# Antibody Fv variants against the FAD-binding domain of zebrafish NADH-cytochrome b5 reductase 2

The target, the FAD-binding FR-type domain of NADH-cytochrome b5 reductase 2 from Danio rerio, has the sequence: SVKYPLPLIEKEEINHDTKRFRFGLPSSSHVLGLPIGQHIYLSAKVNGSLVVRAYTPVSSDQDQGYVDLVVKVYYKNTHPSYPDGGKMSQYLDNMKIGDTIDFRGPNGLLVYN

The starting antibody Fv has the sequence: VH: QVQLQESGPGLVKPSETLSLTCTVSGFSVSRADWHWVRQAPGKGLEWLGVIHKDESTNYNTPFTSRLTISVDTSKNQFSLKLSSVTAADTAVYYCAREKNRYFDHWGQGTLVTVSS VL: EIVLTQSPDFQSVTPKEKVTITCRASQSSLNNYHWYQQKPDQSPKLLIKHAYFLISGIPSRFSGSGSGTDFTLTINSLEAEDAATYYCQQNTPTSSTFGQGTKLEIK

Folding the sequences together gives this model.
């Protein structure tokens, strides 16, 4: 499947460990094209290793030009059984506005209207 | 409700330092990036610089030798000092809050005239 | 350094007409373009963030579009209160740039 590097355009706190991450699509006329109930994959290199995780967006194709993910950030040293926390969620939390991350999904992701 | 208010002298003599303060209410100055923008009479908007959450700064290139932006978290304020002013520095000065790479709140602006 | 060039610099417009203002960037910044309205003796007011997201409370006759280096602000069916100067902005982590402005007047 095709990788789409999409930029982080907004990061908003929902509560102490949960944030909304908004990613811009290539134009205001694009929609994600993901069927309801399906997921996308994010991929990034974390400490030299490829990390891939699935997310179900909270936005829909009614939301043109962007895709929103609501993500619980699993910080390191918060739970004794999981000292390193969540790799992808912490990567997302450390992204700056304008940074990109690779999106993948089913065939036909990113639909121009 | 976030509000920003510029304050400072409206008249500054040439060669002296222009000093302005932006007072922030309804939001902690430590939780955003804060900008100064000016507008000479009849002219467009000119960005001066930013102070970030971590108190680092970036200045527009023409001002790097004259401009200082600082923050006072105890008073919930940030400030601008522009040294060695000339008549070309006469302008309305605005402070602004940056969130997610756009300026969502602006002060009302204060006119500073540089004249002997 | 990014330069934003607006077109036109000035336009005199009849009410109810469609107005298009363009902003061209010297380098792409994806969705980091924003539009502001400034009326005489007032501070700028954010109209559109990230190229095409209309700010809450702004009339729906305003819209933004574009991608890459070419962005537009459109006012459908201009109202008398829309007479103002409009600025595009590109903001990066280390700098900000405004276009030179577009002044709209009512015929």
């Amino acid at each position: 499947s095709v990788k789409y590097p999409l930029p982080l355009i907004e990061k908003e706190e929902i509560n102490h460990d949960t944030k909304r991450f908004r990613f811009g699509l290539p134009s205001s006329s694009h929609v994600l094209g993901l069927p309801i109930g399906q997921h996308i994959y994010l991929s990034a290199k974390v400490n030299g290793s490829l990390v891939v995780r699935a997310y179900t967006p909270v936005s829909s194709d009614q939301d043109q030009g962007y895709v929103d993910l609501v993500v619980k950030v699993y910080y390191k040293n918060t739970h004794p059984s999981y000292p390193d926390g969540g790799k992808m969620s912490q990567y997302l939390d450390n992204m700056k506005i304008g940074d990109t991350i690779d999106f993948r999904g089913p065939n036909g992701l990113l639909v121009y209207n | 409700q976030v509000q920003l208010q510029e304050s400072g002298p409206g008249l500054v003599k040439p060669s002296e330092t222009l000093s302005l303060t932006c007072t922030v209410s309804g939001f902690s100055v430590s939780r955003a990036d804060w900008h100064w923008v000016r507008q000479a009479p009849g002219k467009g908007l000119e960005w001066l610089g930013v102070i970030h959450k971590d108190e680092s700064t970036n200045y527009n290139t023409p001002f790097t030798s004259r401009l200082t932006i600082s923050v006072d978290t105890s008073k919930n304020q940030f400030s601008l000092k522009l040294s060695s002013v000339t008549a070309a520095d006469t302008a309305v000065y605005y402070c602004a809050r940056e969130k997610n790479r756009y300026f969502d709140h602006w002060g009302q602006g204060t006119l500073v005239t540089v004249s002997s | 350094e990014i330069v934003l060039t607006q077109s036109p610099d000035f336009q005199s417009v009849t009410p109810k007409e469609k107005v298009t203002i363009t902003c061209r960037a010297s380098q792409s910044s994806l969705n980091n373009y924003h539009w502001y309205q400034q009326k005489p003796d007032q501070s700028p007011k954010l109209l559109i963030k990230h190229a095409y997201f209309l700010i809450s409370g702004i009339p729906s006759r305003f819209s933004g579009s574009g991608s890459g280096t070419d962005f537009t602000l459109t006012i459908n069916s201009l109202e008398a209160e829309d007479a103002a100067t409009y600025y595009c902005q590109q903001n990066t982590p280390t700098s900000s740039t405004f276009g030179q402005g577009t002044k709209l007047e009512i015929k």

Binder residues carry the prefix H: for the heavy chain or L: for the light chain, and unprefixed residues belong to the target. Numbering is sequential along each chain and follows no antibody scheme. All structures and binding effects described here are predictions, and none is an experimental result.

The site combines strand residues Pro7, Ile9, Glu10, Lys11 and Tyr66 with loop residues Ser27, Ser28, Gly65 and Ile97. In the starting design, CDR-L1 covers Pro7 and Ile9, while CDR-L2 spans from Ile9 and Glu10 to the serines, Gly65 and Tyr66. CDR-H3 meets Glu10, Lys11 and Ile97, and framework residue L:Lys49 forms a salt bridge with Glu10. Each variant is built on the running best, initially the starting design, and compared with it.

## 1. L:L30I/L:Y52N

L:Leu30 in CDR-L1 rests on Pro7. L:Tyr52 in CDR-L2 lies against Ser27, Ser28 and Gly65 and hydrogen-bonds to the Gly65 backbone. Changing them to isoleucine and asparagine is computed to be unfavorable. The variant cannot be placed reliably on the target. Losing the broad aromatic ring is a plausible cause, but the two effects are not separated.

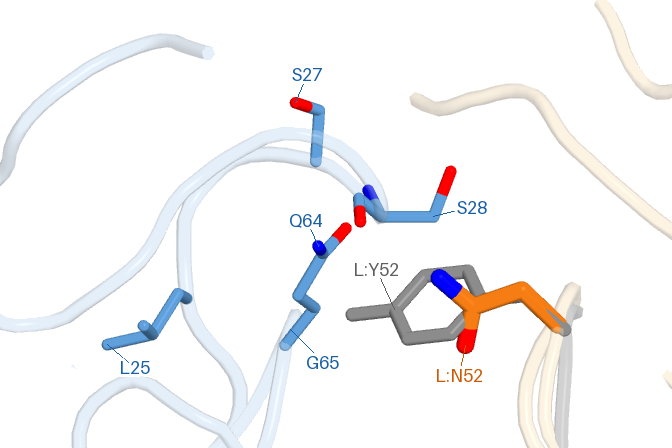
L:Y52N, overlaid on the earlier design's pose near Ser27, Ser28 and Gly65, with the old side chain gray, the new one orange and target residues blue. Here and below, any dashes link polar atoms that lie close in one sampled model; a bond that most other predictions lack is treated as absent in the text.

## 2. L:Y52L

Leucine replaces the tyrosine that touches Ser27, Ser28 and Gly65. The variant ranks lower than the running best, and its binding geometry is uncertain. Hydrophobicity alone seems insufficient here, since leucine offers these loops neither a flat ring nor a hydroxyl.

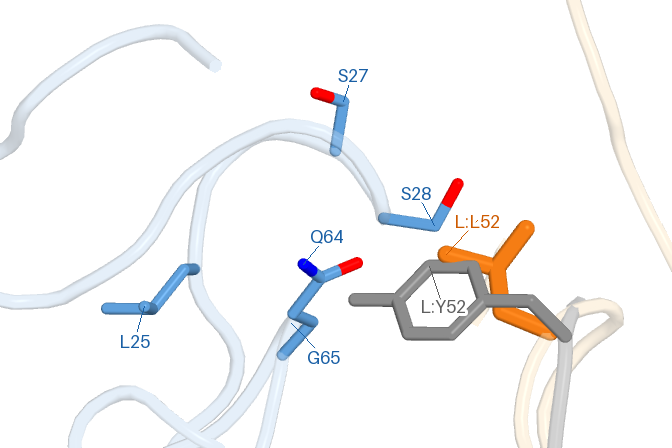
L:Y52L with target residues Leu25, Ser27, Ser28 and Gly65.

## 3. L:N31R

L:Asn31 in CDR-L1 contacts Ile9. With arginine in its place, the Fv is expected to be a weaker binder. No dependable complex emerges, but a long, charged side chain is probably a poor partner for the nonpolar Ile9.

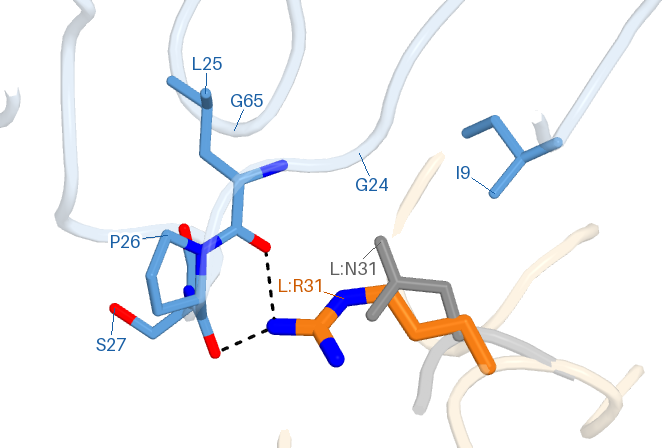
L:N31R near Ile9, Gly24, Leu25 and Pro26.

## 4. H:R101L/L:N31G

H:Arg101 in CDR-H3, which leans on Ile97 and hydrogen-bonds to its backbone, becomes leucine, while L:Asn31 beside Ile9 becomes glycine. The pair ranks lower and leaves the interface unresolved. Leucine cannot donate a side-chain hydrogen bond and glycine has no side chain to offer Ile9, so either could contribute.

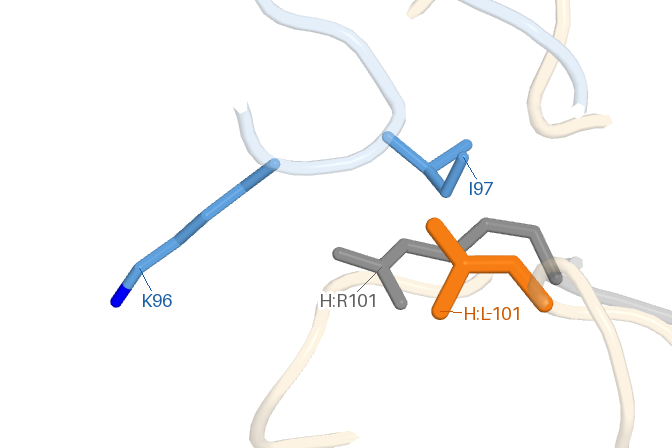
H:R101L beside Lys96 and Ile97.

## 5. H:R101Q

Glutamine takes the place of the arginine at Ile97. This mutation is computed to be unfavorable, and the resulting contacts cannot be assigned with confidence. Glutamine can donate hydrogen bonds, but it is shorter and may not reach the backbone as arginine does in the starting design.

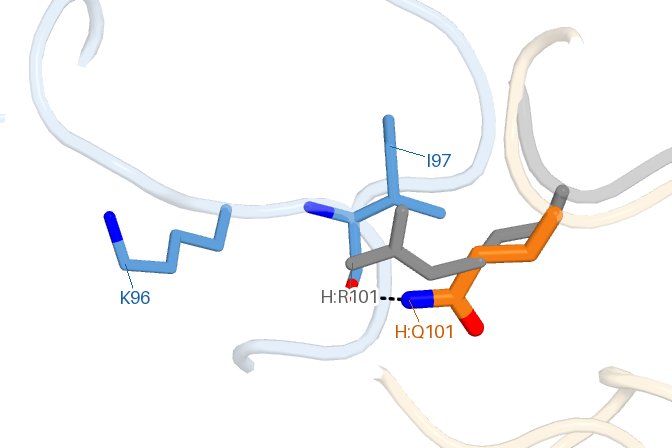
H:R101Q with target residues Lys96 and Ile97.

## 6. L:Y52F/L:F53Y

These CDR-L2 mutations remove the hydroxyl from L:Tyr52, which bonds to the Gly65 backbone, and add one to L:Phe53, which sits against Ile9 and Tyr66. A weaker binder is expected. The pose is poorly defined, so the cost could come from a lost hydrogen bond, a polar group entering a nonpolar contact, or both.

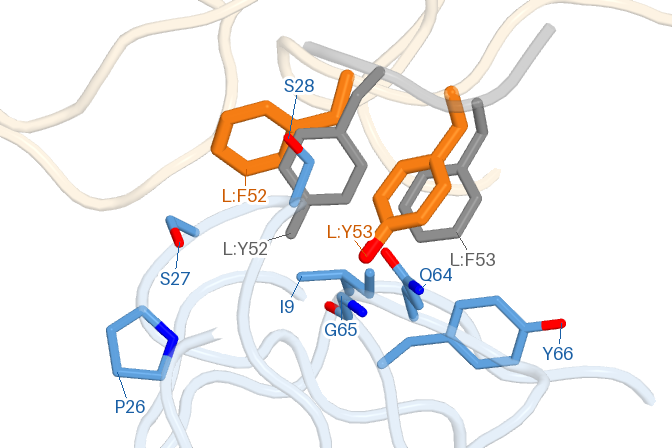
L:Y52F/L:F53Y among Ile9, Ser27, Ser28, Gly65 and Tyr66.

## 7. H:K99N/L:F53Y

H:Lys99 in CDR-H3, which has no persistent target contact, becomes asparagine, and tyrosine again replaces L:Phe53 at Ile9 and Tyr66. This variant ranks lower and yields no trustworthy pose. The tyrosine is shared with variant 6, which casts suspicion on its hydroxyl, although neither variant tests it alone.

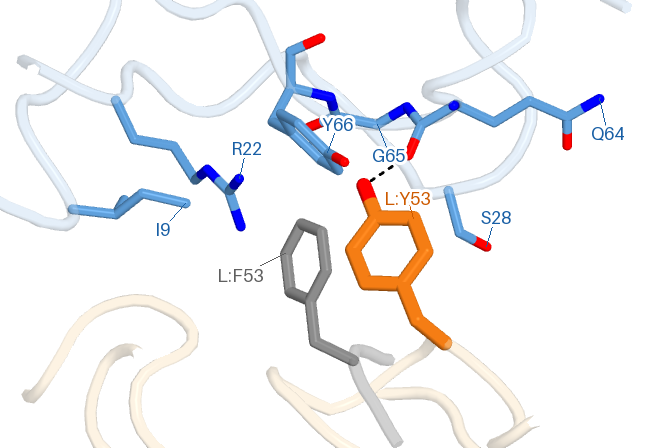
L:F53Y near Ile9, Arg22, Gly65 and Tyr66.

## 8. H:R101V

The arginine contacting Ile97 is exchanged for valine, a short, beta-branched residue. The exchange is computed to be unfavorable. With no reliable structure to inspect, one possible reading is that nonpolar contact does not compensate for the hydrogen bond arginine makes in this background.

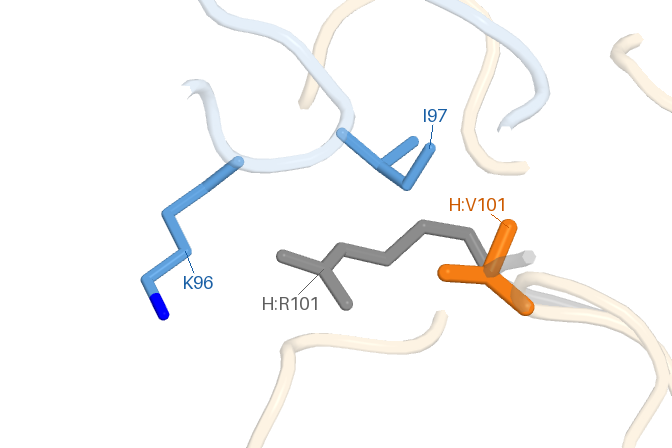
H:R101V next to Lys96 and Ile97.

## 9. H:R101N

Asparagine, a short polar residue, replaces the same arginine at Ile97. The variant ranks lower, so the starting design remains the running best. Its placement on the target is uncertain, but as with glutamine, an amide apparently cannot stand in for arginine in the starting interface.

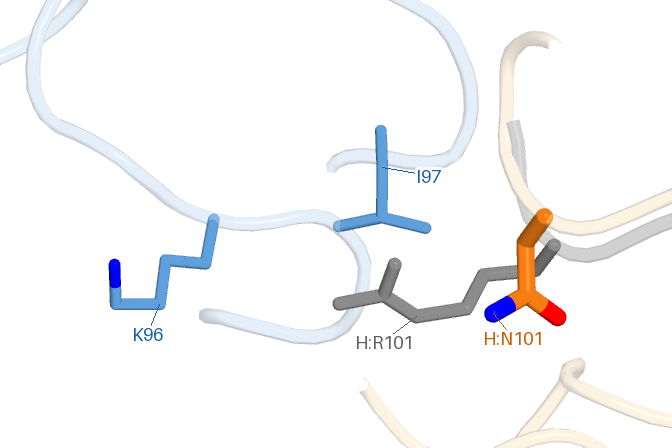
H:R101N alongside Lys96 and Ile97.

## 10. L:N31L

L:Asn31, whose contact is with Ile9, becomes the similarly sized but nonpolar leucine. The variant ranks far higher and becomes the running best.

L:Leu31 touches Pro7 and Gly24 as well as Ile9, and L:Phe53 gains contact with Gly65. The likely explanation is that leucine covers this nonpolar patch without the cost of stripping water from an amide. Meanwhile, L:His50 loses contact with Glu10 and H:Arg101 loses its hydrogen bond to Ile97, so that bond appears dispensable in the new background.

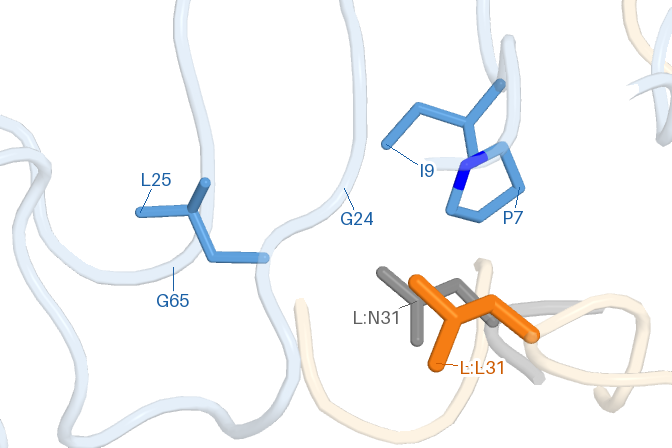
L:N31L with Pro7, Ile9, Gly24, Leu25 and Gly65.

## 11. L:F53W

L:Phe53, now against Ile9, Gly65 and Tyr66, is enlarged to tryptophan. The result is expected to be a weaker binder than the running best. Tryptophan keeps the same partners, but L:Leu31 loses Pro7 and Gly24, and L:His50 no longer packs against Ile9. The larger ring may disturb the fit of its neighbours.

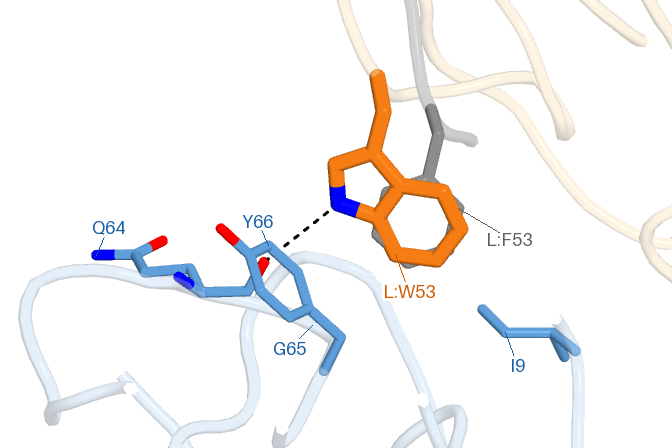
L:F53W beside Ile9, Gln64, Gly65 and Tyr66.

## 12. H:R31N/L:K49Y

In the running best, H:Arg31 of CDR-H1 forms a salt bridge with Glu13, and L:Lys49 forms one with Glu10 while lying near the like-charged Arg22. Replacing them with asparagine and tyrosine is computed to be strongly unfavorable. No well-defined complex is obtained. Removing the positive partners of both glutamates is the probable cause, though the share of each is unknown.

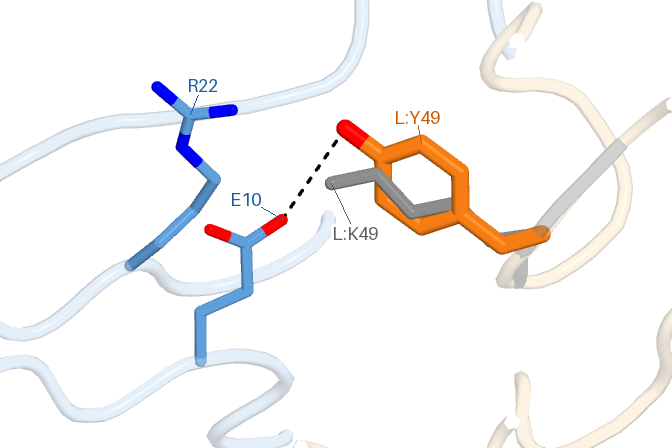
L:K49Y with target residues Glu10 and Arg22.

## 13. H:R101L/L:F53L

Leucine replaces both H:Arg101, which touches Ile97, and L:Phe53, which touches Ile9, Gly65 and Tyr66. The double mutant ranks lower.

H:Leu101 still meets Ile97, but L:Leu53 retains only Tyr66. L:Leu31 loses Pro7 and Gly24, while L:His50 gains packing and a hydrogen bond with Glu10. The pattern suggests poorer light-chain coverage of the nonpolar patch, without excluding a cost from the heavy-chain mutation.

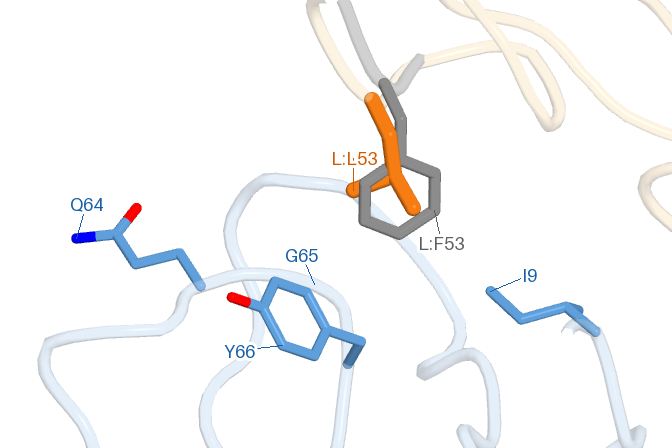
L:F53L near Ile9, Gly65 and Tyr66.

## 14. H:Y102R/L:L30I

H:Tyr102 in CDR-H3, which only grazes Glu10, becomes arginine, and L:Leu30 on Pro7 becomes isoleucine. Together these mutations are computed to be unfavorable.

H:Arg102 lies against Glu10 and forms a salt bridge with it. L:Ile30 stays on Pro7, but L:Leu31 loses its own contact there. The added bridge may be worth little because L:Lys49 already pairs with Glu10, or the beta-branched isoleucine may unsettle CDR-L1.

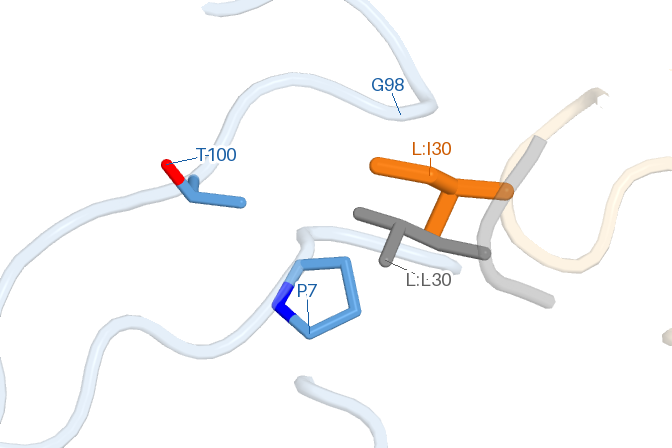
L:L30I with Pro7, Gly98 and Thr100.

## 15. L:K49M/L:Y52N

Methionine replaces L:Lys49, the partner of Glu10 near Arg22. Asparagine replaces L:Tyr52, which in the running best rests on Ser27 and Ser28 and hydrogen-bonds to the Leu25 backbone. This Fv is expected to be a much weaker binder, and its orientation on the target is unresolved. Any relief of repulsion from Arg22 is presumably outweighed by losing the salt bridge, the aromatic contact or both.

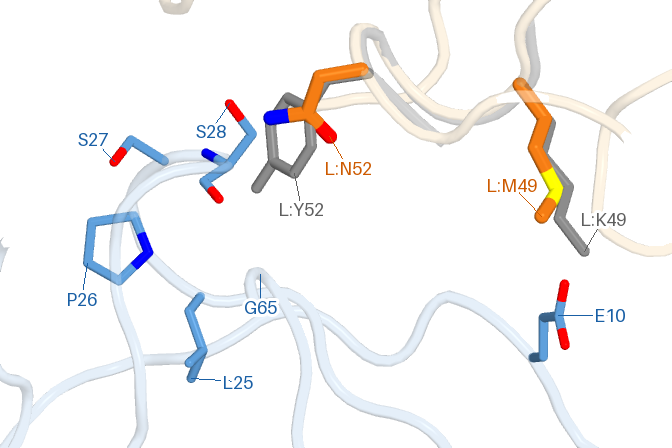
L:K49M/L:Y52N, overlaid on the earlier design's pose, with Glu10, Leu25, Ser27, Ser28 and Gly65.

## 16. H:R101A/L:S29I

H:Arg101 at Ile97 is trimmed to alanine, and L:Ser29 in CDR-L1, which has no lasting target contact, becomes isoleucine. The variant ranks higher, and both mutations join the running best.

H:Ala101 still touches Ile97, while L:Ile29 makes no consistent contact. L:Pro93 in CDR-L3 now meets Lys96, and L:Lys49 is no longer close to Arg22. With the arginine's hydrogen bond already absent since variant 10, a methyl group may suffice at Ile97. The isoleucine could also help by shaping its loop, so neither mutation can be credited alone.

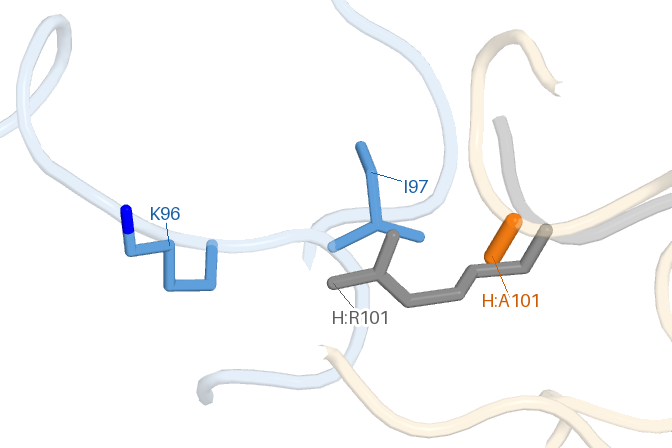
H:R101A beside Lys96 and Ile97.

## 17. L:L30Y

Tyrosine replaces the leucine resting on Pro7. The mutation is computed to be unfavorable. L:Tyr30 keeps Pro7 and extends to Thr100, but L:Leu31 loses Pro7. As in variant 11, a bulkier residue may be accommodated at a neighbour's expense.

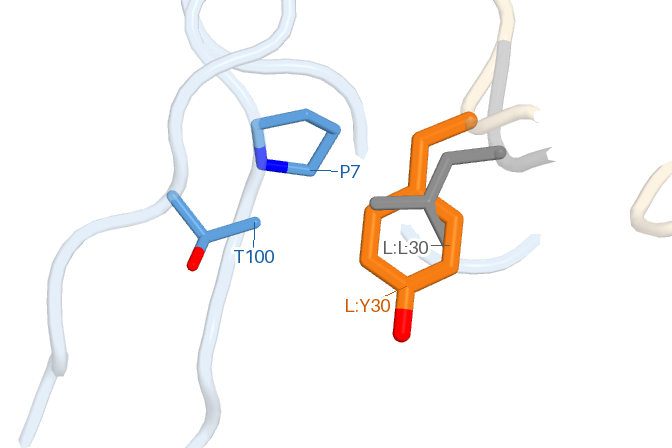
L:L30Y with target residues Pro7 and Thr100.

## 18. L:Y33I

L:Tyr33 in CDR-L1, which makes no sustained contact with the target, becomes isoleucine. The variant is expected to be a stronger binder and becomes the running best. L:Ile33 also lacks a stable target contact, so the contacts do not explain the gain. An indirect effect on loop packing is possible.

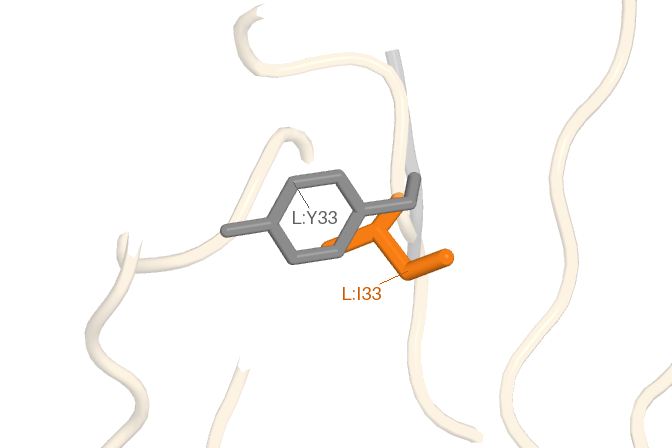
L:Y33I, with no target residue close enough to be drawn.

## The final design and what the predictions favor

The best design overall is variant 18, with the sequence: VH: QVQLQESGPGLVKPSETLSLTCTVSGFSVSRADWHWVRQAPGKGLEWLGVIHKDESTNYNTPFTSRLTISVDTSKNQFSLKLSSVTAADTAVYYCAREKNAYFDHWGQGTLVTVSS VL: EIVLTQSPDFQSVTPKEKVTITCRASQSILLNIHWYQQKPDQSPKLLIKHAYFLISGIPSRFSGSGSGTDFTLTINSLEAEDAATYYCQQNTPTSSTFGQGTKLEIK

It carries H:R101A/L:S29I/L:N31L/L:Y33I, ranks far higher than the starting design and has a confidently predicted interface.

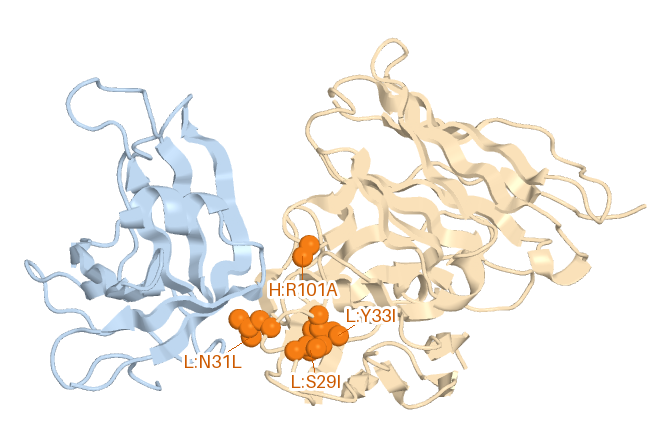
The whole final complex, with the target pale blue, the binder pale orange and side chains that differ from the start as orange spheres.

The predictions favor moderately sized nonpolar side chains over the strand patch of Pro7, Ile9 and Gly24. Leucine at L:31 gives the clearest single-mutation gain, although of its contacts only Gly24 persists in the final complex. There, L:Leu30 covers Pro7, L:Phe53 lies against Ile9 and Tyr66, and L:His50 touches Ile9 and hydrogen-bonds to its backbone. The adjoining loops appear to suit an aromatic ring with a hydroxyl: L:Tyr52 rests on Ser27, Ser28 and Gly65 and bonds to the backbones of Leu25 and Gly65.

At the acidic positions, the favored design pairs L:Lys49 with Glu10 and H:Arg31 with Glu13, though neither residue is tested alone. H:Asn100, which is never varied, contacts Glu10 and Ile97 and hydrogen-bonds to the Lys11 backbone. In the final background, the compact H:Ala101 and L:Pro93 meet Ile97 and Lys96, respectively. Positions without direct contact also deserve attention, as L:Ile33 shows.

The predictions disfavor arginine at L:31, extra bulk at L:30 or L:53, replacement of L:Tyr52 and, most strongly, the combinations that remove L:Lys49. They also caution against judging a mutation by the contact it adds, because a variant with a new salt bridge or a wider reach can still rank lower.